User: The target, a MoaD/ThiS family protein from Gammaproteobacteria, is MPKVKITSNLHRFFPILADDNLNLAGQSVSEVIQNIEKLAPGFTNYIMDERGAVRRHVVICIDEEFIVDRKNLSDKITEANTLYVFQALTGG

The starting nanobody is QVQLVESGGGLVQAGGSLRLSCAASGRTESIFFMGWFRQAPGKERESVAAIGRPGTILHYADSVKGRFTISRDNSKNTVYLQMNSLKPEDTAVYYCAALVARGGSSSDYQFYWGQGTQVTVSS

Computed backbone of the complex, before any changes:
Amino acid sequence: MPKVKITSNLHRFFPILADDNLNLAGQSVSEVIQNIEKLAPGFTNYIMDERGAVRRHVVICIDEEFIVDRKNLSDKITEANTLYVFQALTGG
Amino acid sequence: QVQLVESGGGLVQAGGSLRLSCAASGRTESIFFMGWFRQAPGKERESVAAIGRPGTILHYADSVKGRFTISRDNSKNTVYLQMNSLKPEDTAVYYCAALVARGGSSSDYQFYWGQGTQVTVSS
Repeated sequence: MPKVKITSNLHRFFPILADDNLNLAGQSVSEVIQNIEKLAPGFTNYIMDERGAVRRHVVICIDEEFIVDRKNLSDKITEANTLYVFQALTGG
Repeated sequence: QVQLVESGGGLVQAGGSLRLSCAASGRTESIFFMGWFRQAPGKERESVAAIGRPGTILHYADSVKGRFTISRDNSKNTVYLQMNSLKPEDTAVYYCAALVARGGSSSDYQFYWGQGTQVTVSS
């Protein structure tokens, strides 16, 4: 299962996501995000817009690369990868 | 804490070029990636290009591929954005950004931002 790292500002809303050893199933970004949502209901409201696309201020990376498909989240992910989900918010 | 200072913005004719620079100082050893975002009036801030450790290119927005090049001088903790074949739709405030892994927590990442530099491309 790929490792998952979530921006720390979401940990206050979703403490279960603060685990340093968070691993979730999925072969695509979409599948992993859906499994994050199951673990932490309401998560996708912070990450996705009303059309189901990734919000423009949200950064999703697989290891050291940004994802390509921000609309359908079809980028492939393997158990050797780490998925990062960050909010690019001002004021930090 | 990380501080970012941008430079290189300005007014240029369509088809012209500009080179943006962003120098990082402070706790730069904790930077996960650096990059450029831009924001045009009335629009959301969007990613343009990013470069990570050890300087591998991570991302270019589709709208700038083939025209913009991100590069990094690791000895100076400075990233550059070479912008060629500029178009009026590239007009925006360009922000340097650094995603920093803050010490004391393995899951604590935060964006730091420069003040922005205006790029205006006239037709």

Where do they meet?

Expert: The site spans target strand residues, including V59, C61, Y84 and F86, and loops bearing D20, R56, E64 to F66 and A88 to T90. Numbering is sequential along each chain, not by an antibody scheme. All structures and binding effects here are computed, not measured.

User: Call the best design so far the parent. What does the trial F33M/F111V do?

Expert: In the binder, CDR1's F33 rests on target V59 and F66, and CDR3's F111 on target Q87 and A88. The variant is predicted to bind more weakly and is dropped. Its pose is uncertain; losing both rings may leave these surfaces poorly covered.

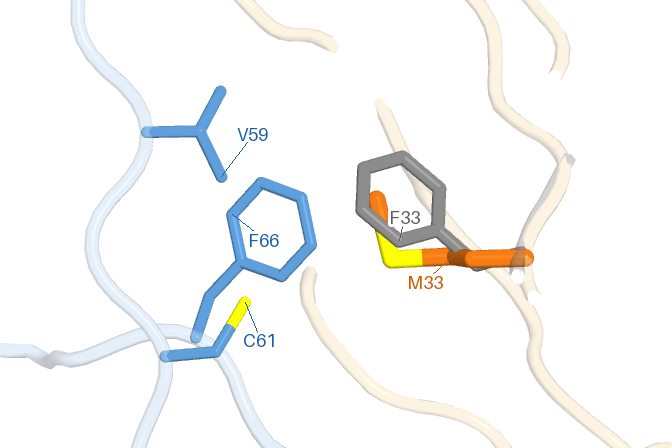
F33M overlaid on the parent's pose near target V59, C61 and F66, with the old side chain gray, the new orange and target residues blue. Here and below, any dashes link polar atoms that lie close in one sampled model; the text goes by what most predictions agree on, which may be fewer bonds.

User: And D108Q/Y109I in CDR3?

Expert: Binder D108 has no stable contact, while Y109 lies against target Y84 and F86. Predicted binding is about the same, so the parent stays. Q108 remains unengaged. I109 meets target K5, T7 and F86, and its backbone hydrogen-bonds to S8, perhaps offsetting the lost ring.

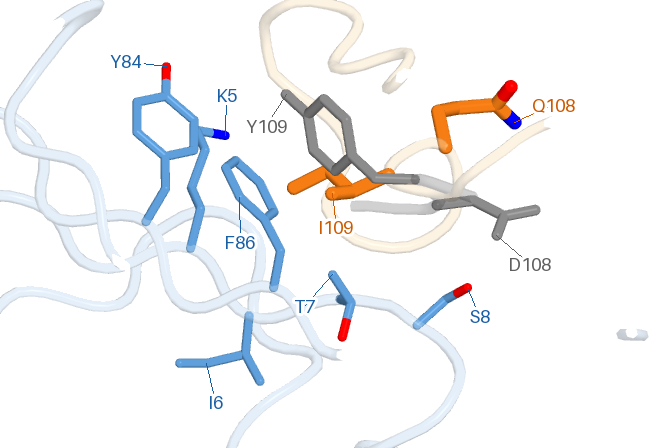
Y109I and D108Q near target K5, T7, S8, Y84 and F86.

User: What about H59F in CDR2?

Expert: Binder H59 leans on target F66. Phenylalanine is predicted to bind more weakly and is not kept. No reliable pose emerges, so a need for histidine's smaller, polar ring is only a guess.

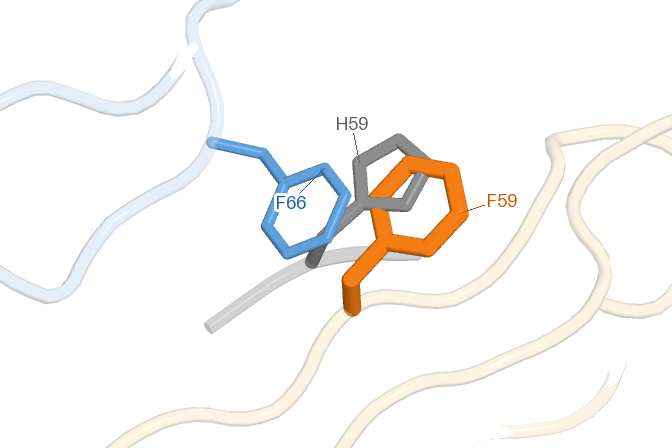
H59F beside target F66.

User: How does I57N/S107H fare?

Expert: Binder I57, in CDR2, has no lasting contact; S107, in CDR3, hydrogen-bonds to target D20. This pair is predicted to bind more tightly and becomes the parent. N57 touches target E65 and F66 and hydrogen-bonds to the E64 and F66 backbone. H107 meets target K5 and D20 and bonds to D19's backbone. Either change could help by pairing polar groups with exposed backbone.

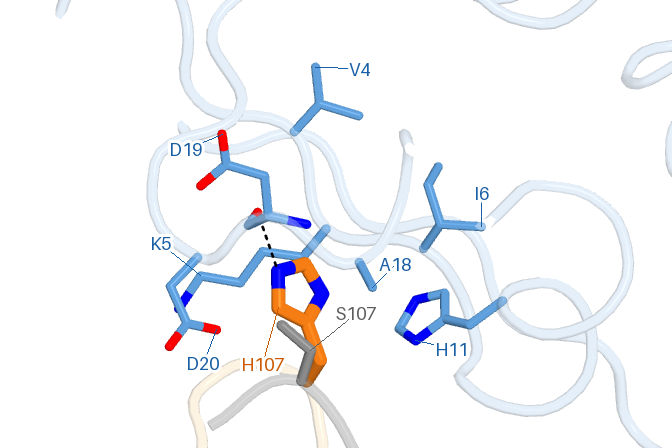
S107H near target K5, D19 and D20.

User: What happens with F33L/R53Q?

Expert: Binder F33 now covers target V59, F66 and F86, and CDR2's R53 forms a salt bridge with target E64. Weaker binding is predicted, and the parent stands. The pose is unresolved, so the lost ring and the lost charge are both suspects.

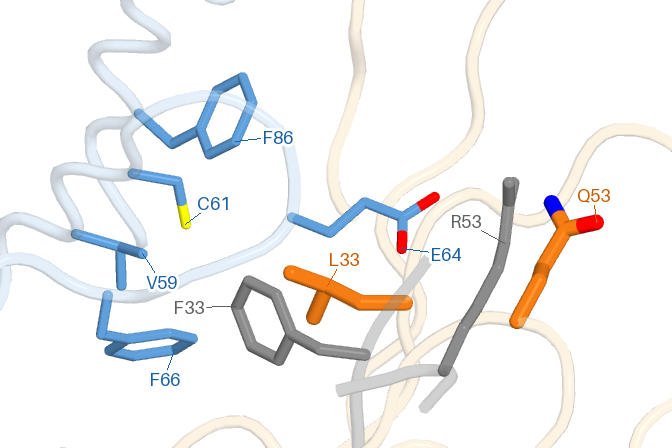
F33L and R53Q near target V59, E64, F66 and F86.

User: And L58T?

Expert: Binder L58, in CDR2, only grazes target F66. Predicted binding is essentially unchanged, and leucine stays. Threonine grazes the same ring, suggesting this side chain contributes little.

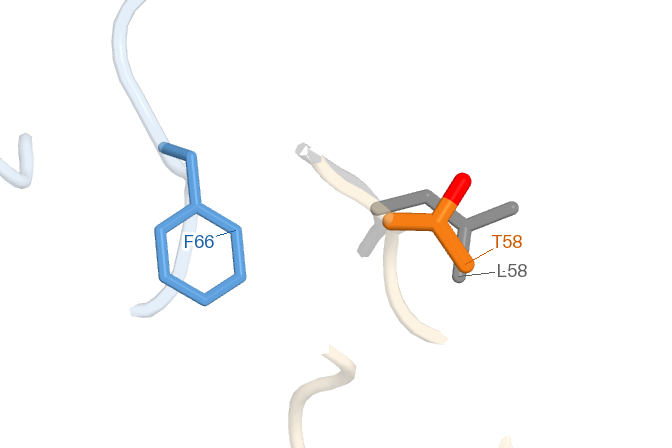
L58T beside target F66.

User: Suppose the trial is R53W/L58T?

Expert: That replaces the binder arginine paired with target E64 and the leucine skirting target F66. The variant is predicted to bind about as well and is set aside. W53 finds no stable partner, and binder H107 gains a hydrogen bond to target D20. The salt bridge looks dispensable, which shifts suspicion in the earlier trial toward F33L.

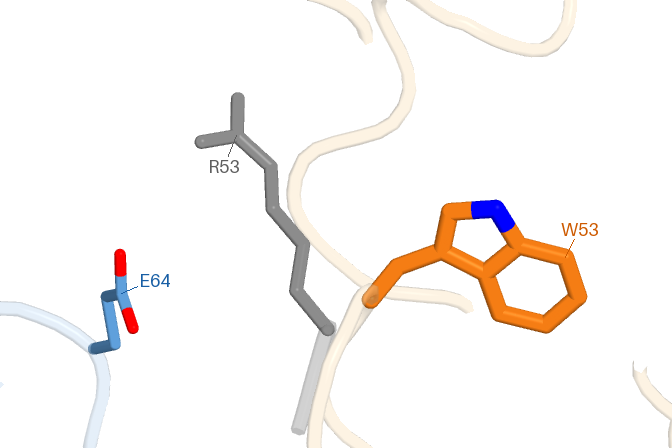
R53W beside target E64.

User: What of F33Y/S106F?

Expert: Binder F33 sits on target V59, F66 and F86, while CDR3's S106 hydrogen-bonds to target D20. The pair is predicted to bind much more weakly and is discarded. With no trustworthy pose, the cause is open: a hydroxyl may suit the greasy patch poorly, and phenylalanine cannot replace serine's hydrogen bond.

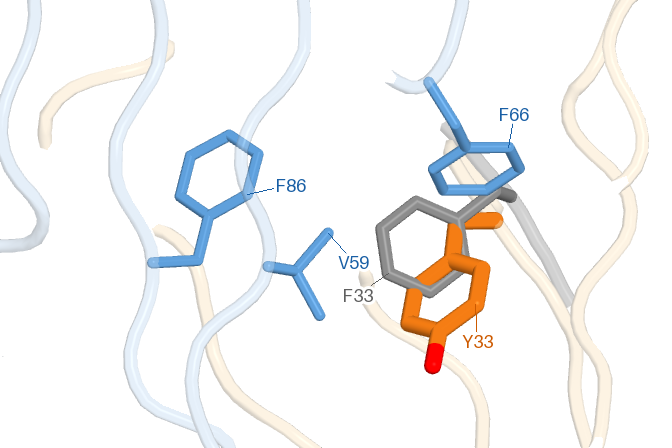
F33Y near target V59, F66 and F86.

User: And G52M in CDR2?

Expert: Binder G52 scarcely reaches target F66. With methionine, the design is predicted to bind much more tightly and becomes the parent. M52 nestles against target C61, E64, E65 and F66, and binder P54 now touches target E64, although binder N57 loses some contacts. The long, flexible side chain probably fills space that glycine leaves empty.

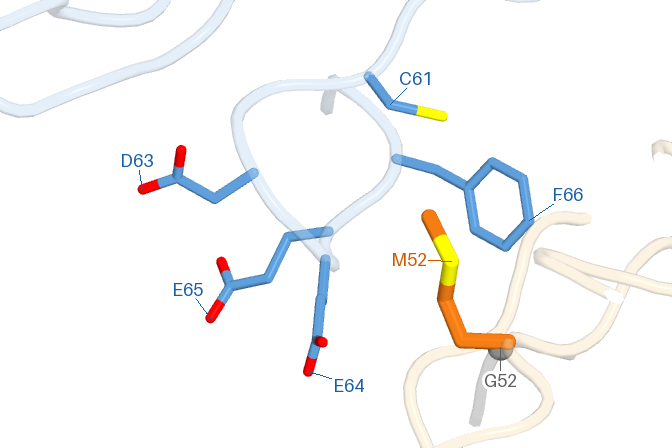
G52M among target C61, E64, E65 and F66.

User: How about F32V/F33L in CDR1?

Expert: Binder F32 lies on target Y84 and F86, and F33 on V59, F66 and F86. Predicted binding is far weaker, so both rings stay. V32 loses steady contact, and L33 retains only target F66. The smaller side chains apparently cannot span this hydrophobic face.

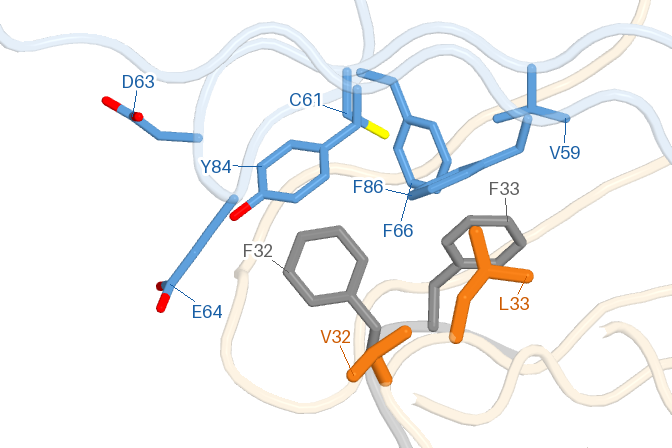
F32V and F33L near target V59, F66, Y84 and F86.

User: And F32L/L58Y?

Expert: Binder F32 contacts target Y84 and F86; L58 brushes target F66. This variant is predicted to bind more weakly and is not adopted. L32 holds target F86 but loses Y84, while Y58 still only brushes F66. Shorter reach at 32 is a plausible cause, though it is not isolated.

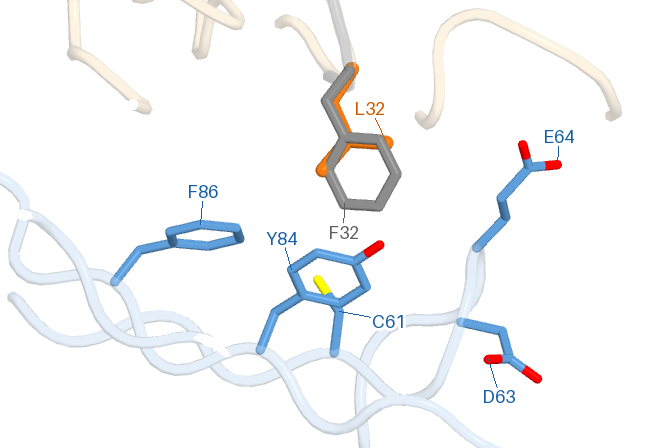
F32L near target Y84 and F86.

User: What does S105I/F111M do in CDR3?

Expert: Binder S105 hardly meets target D20, whereas F111 covers target F86, Q87 and A88. The design is predicted to bind far more weakly, leaving the parent in place. I105 has no stable contact, and M111 keeps only target A88. Losing the broad ring seems the likelier cause.

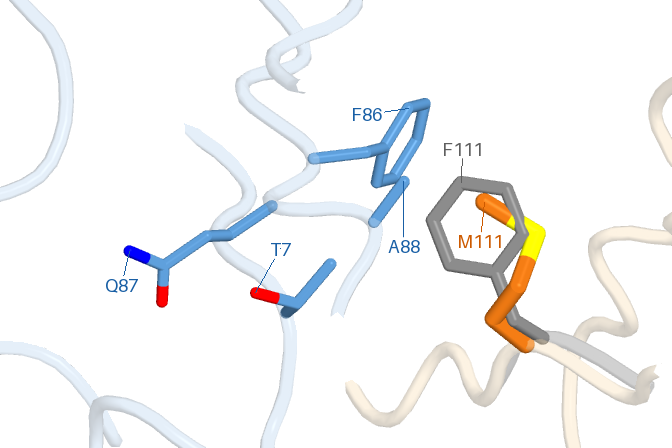
F111M near target F86, Q87 and A88.

User: And Y109Q?

Expert: Binder Y109 rests against target K5, Y84 and F86. Glutamine is predicted to bind more weakly and is dropped. It retains only target F86. Given the earlier variant with isoleucine, this position seems to favor hydrophobic bulk, aromatic or not.

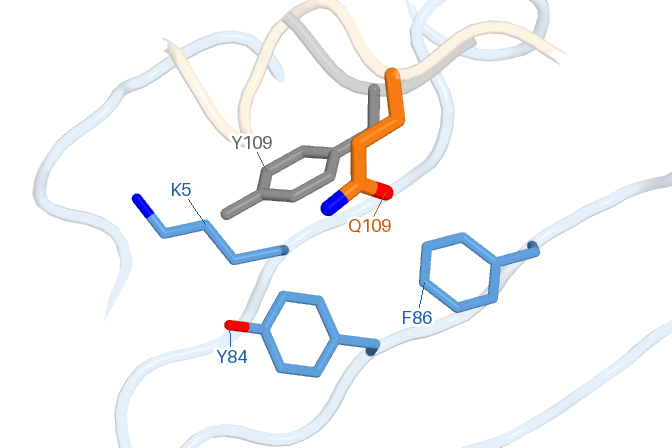
Y109Q near target K5, Y84 and F86.

User: What about M52H/P54K in CDR2?

Expert: Binder M52 touches target C61 and E64 to F66; P54 touches E64. Predicted binding hardly moves, and the parent remains. H52 keeps target E64 and F66, and K54 keeps E64. New hydrogen bonds from binder T56 and N57 to target E65 may compensate for the reduced packing.

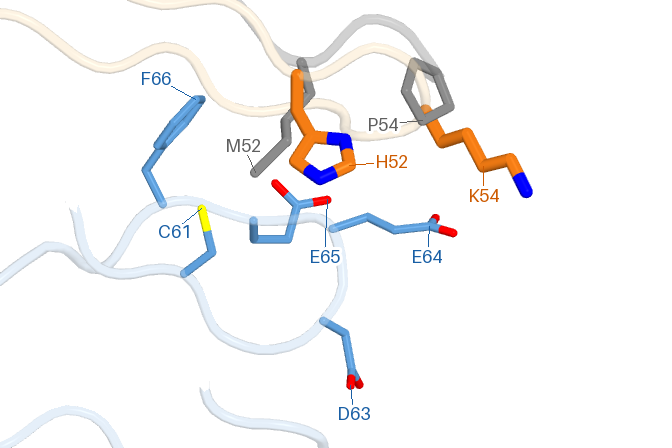
M52H and P54K near target C61, E64, E65 and F66.

User: And F32K?

Expert: Binder F32 sits against target Y84 and F86. Lysine is predicted to bind about equally well and is not carried forward. It still touches both rings and adds a hydrogen bond to target D63's backbone. Its long hydrocarbon stem may provide reach that valine and leucine lack.

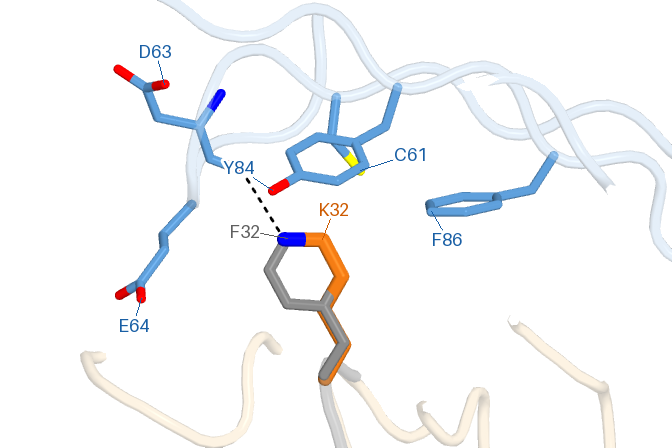
F32K near target D63, Y84 and F86.

User: How does G104L/F111W do in CDR3?

Expert: Binder G104 skims target K5, and F111 lies over target F86, Q87 and A88. The prediction is level with the parent, which stays. L104 has no lasting contact. W111 loses target F86 but keeps Q87 and A88 and hydrogen-bonds to Q87's backbone, so another large aromatic seems acceptable.

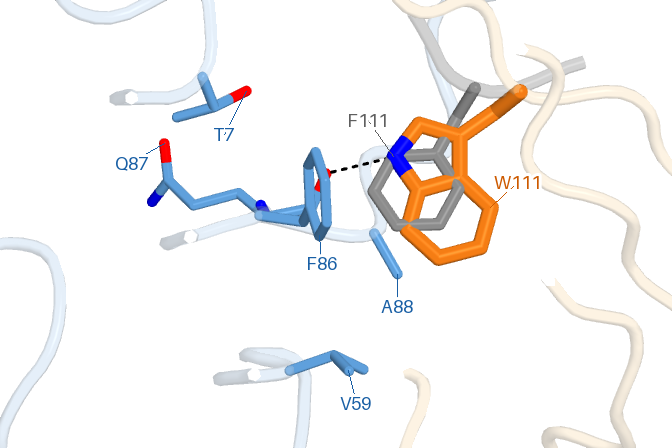
F111W near target F86, Q87 and A88.

User: And P54S/L99V?

Expert: Binder P54 touches target E64, and CDR3's L99 touches target F86. Together the changes are predicted to bind more tightly, making a new parent. S54 hydrogen-bonds to target E64, V99 keeps F86, and binder Y109 gains backbone hydrogen bonds to target S8. The added hydroxyl or a better-seated CDR3 could explain it; neither change is isolated.

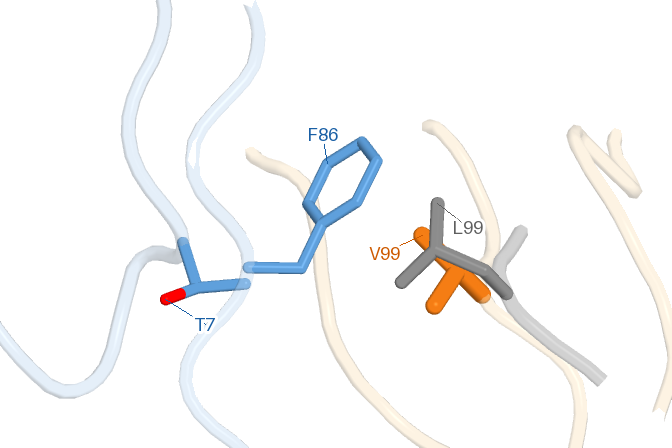
L99V near target T7 and F86.

User: What about H59E/D108H?

Expert: Binder H59 rests on target F66, and D108 just brushes target S8 and H11. The pair is predicted to bind much more weakly and is rejected. E59 keeps target F66 and forms a salt bridge with R70, while H108 stays peripheral. However, binder S47 and S54 lose hydrogen bonds to target R56 and E64. Those losses, or a charge against the F66 ring, may outweigh the bridge.

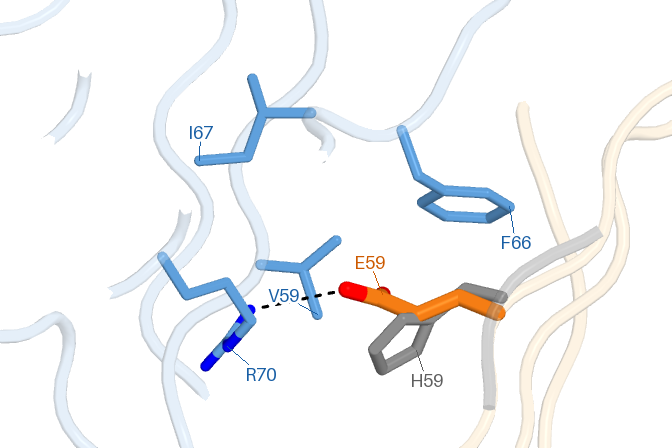
H59E near target F66 and R70.

User: Which design comes out best overall?

Expert: The one carrying G52M/P54S/I57N/L99V/S107H, which has a confidently modelled interface and is predicted to bind much more tightly than the start. Its sequence is QVQLVESGGGLVQAGGSLRLSCAASGRTESIFFMGWFRQAPGKERESVAAIMRSGTNLHYADSVKGRFTISRDNSKNTVYLQMNSLKPEDTAVYYCAAVVARGGSSHDYQFYWGQGTQVTVSS

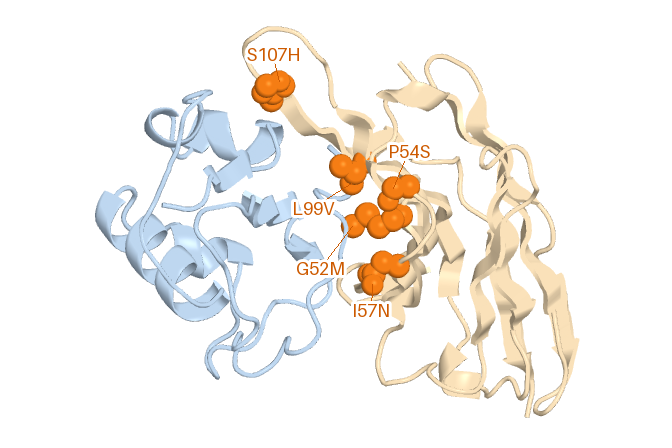
The final complex, with the target pale blue, the binder pale orange and side chains that differ from the start as orange spheres.

User: So what does this target want from a binder?

Expert: The predictions favor broad coverage of its hydrophobic face around V59, F66, Y84, F86 and A88. On the binder, that means phenylalanine at 33, a large aromatic at 111, hydrophobic bulk at 109, and a side chain at 32 that reaches both target Y84 and F86. Against target F66, they favor histidine at binder 59 and a filled position 52, where methionine gives the clearest single gain.

Around that core, they favor hydrogen-bonding side chains: binder S54 and N57 toward the target's E64 to F66 loop, and H107 toward target D20, though each arrives with another change. Binder positions 53 and 58 appear more tolerant.

The predictions argue against smaller side chains at binder 33 and 111, glutamine at 109, and phenylalanine or glutamate at 59, although several of these appear only in pairs. They also caution against judging a change by a salt bridge alone: one can be lost at no predicted cost, and another gained while predicted binding weakens.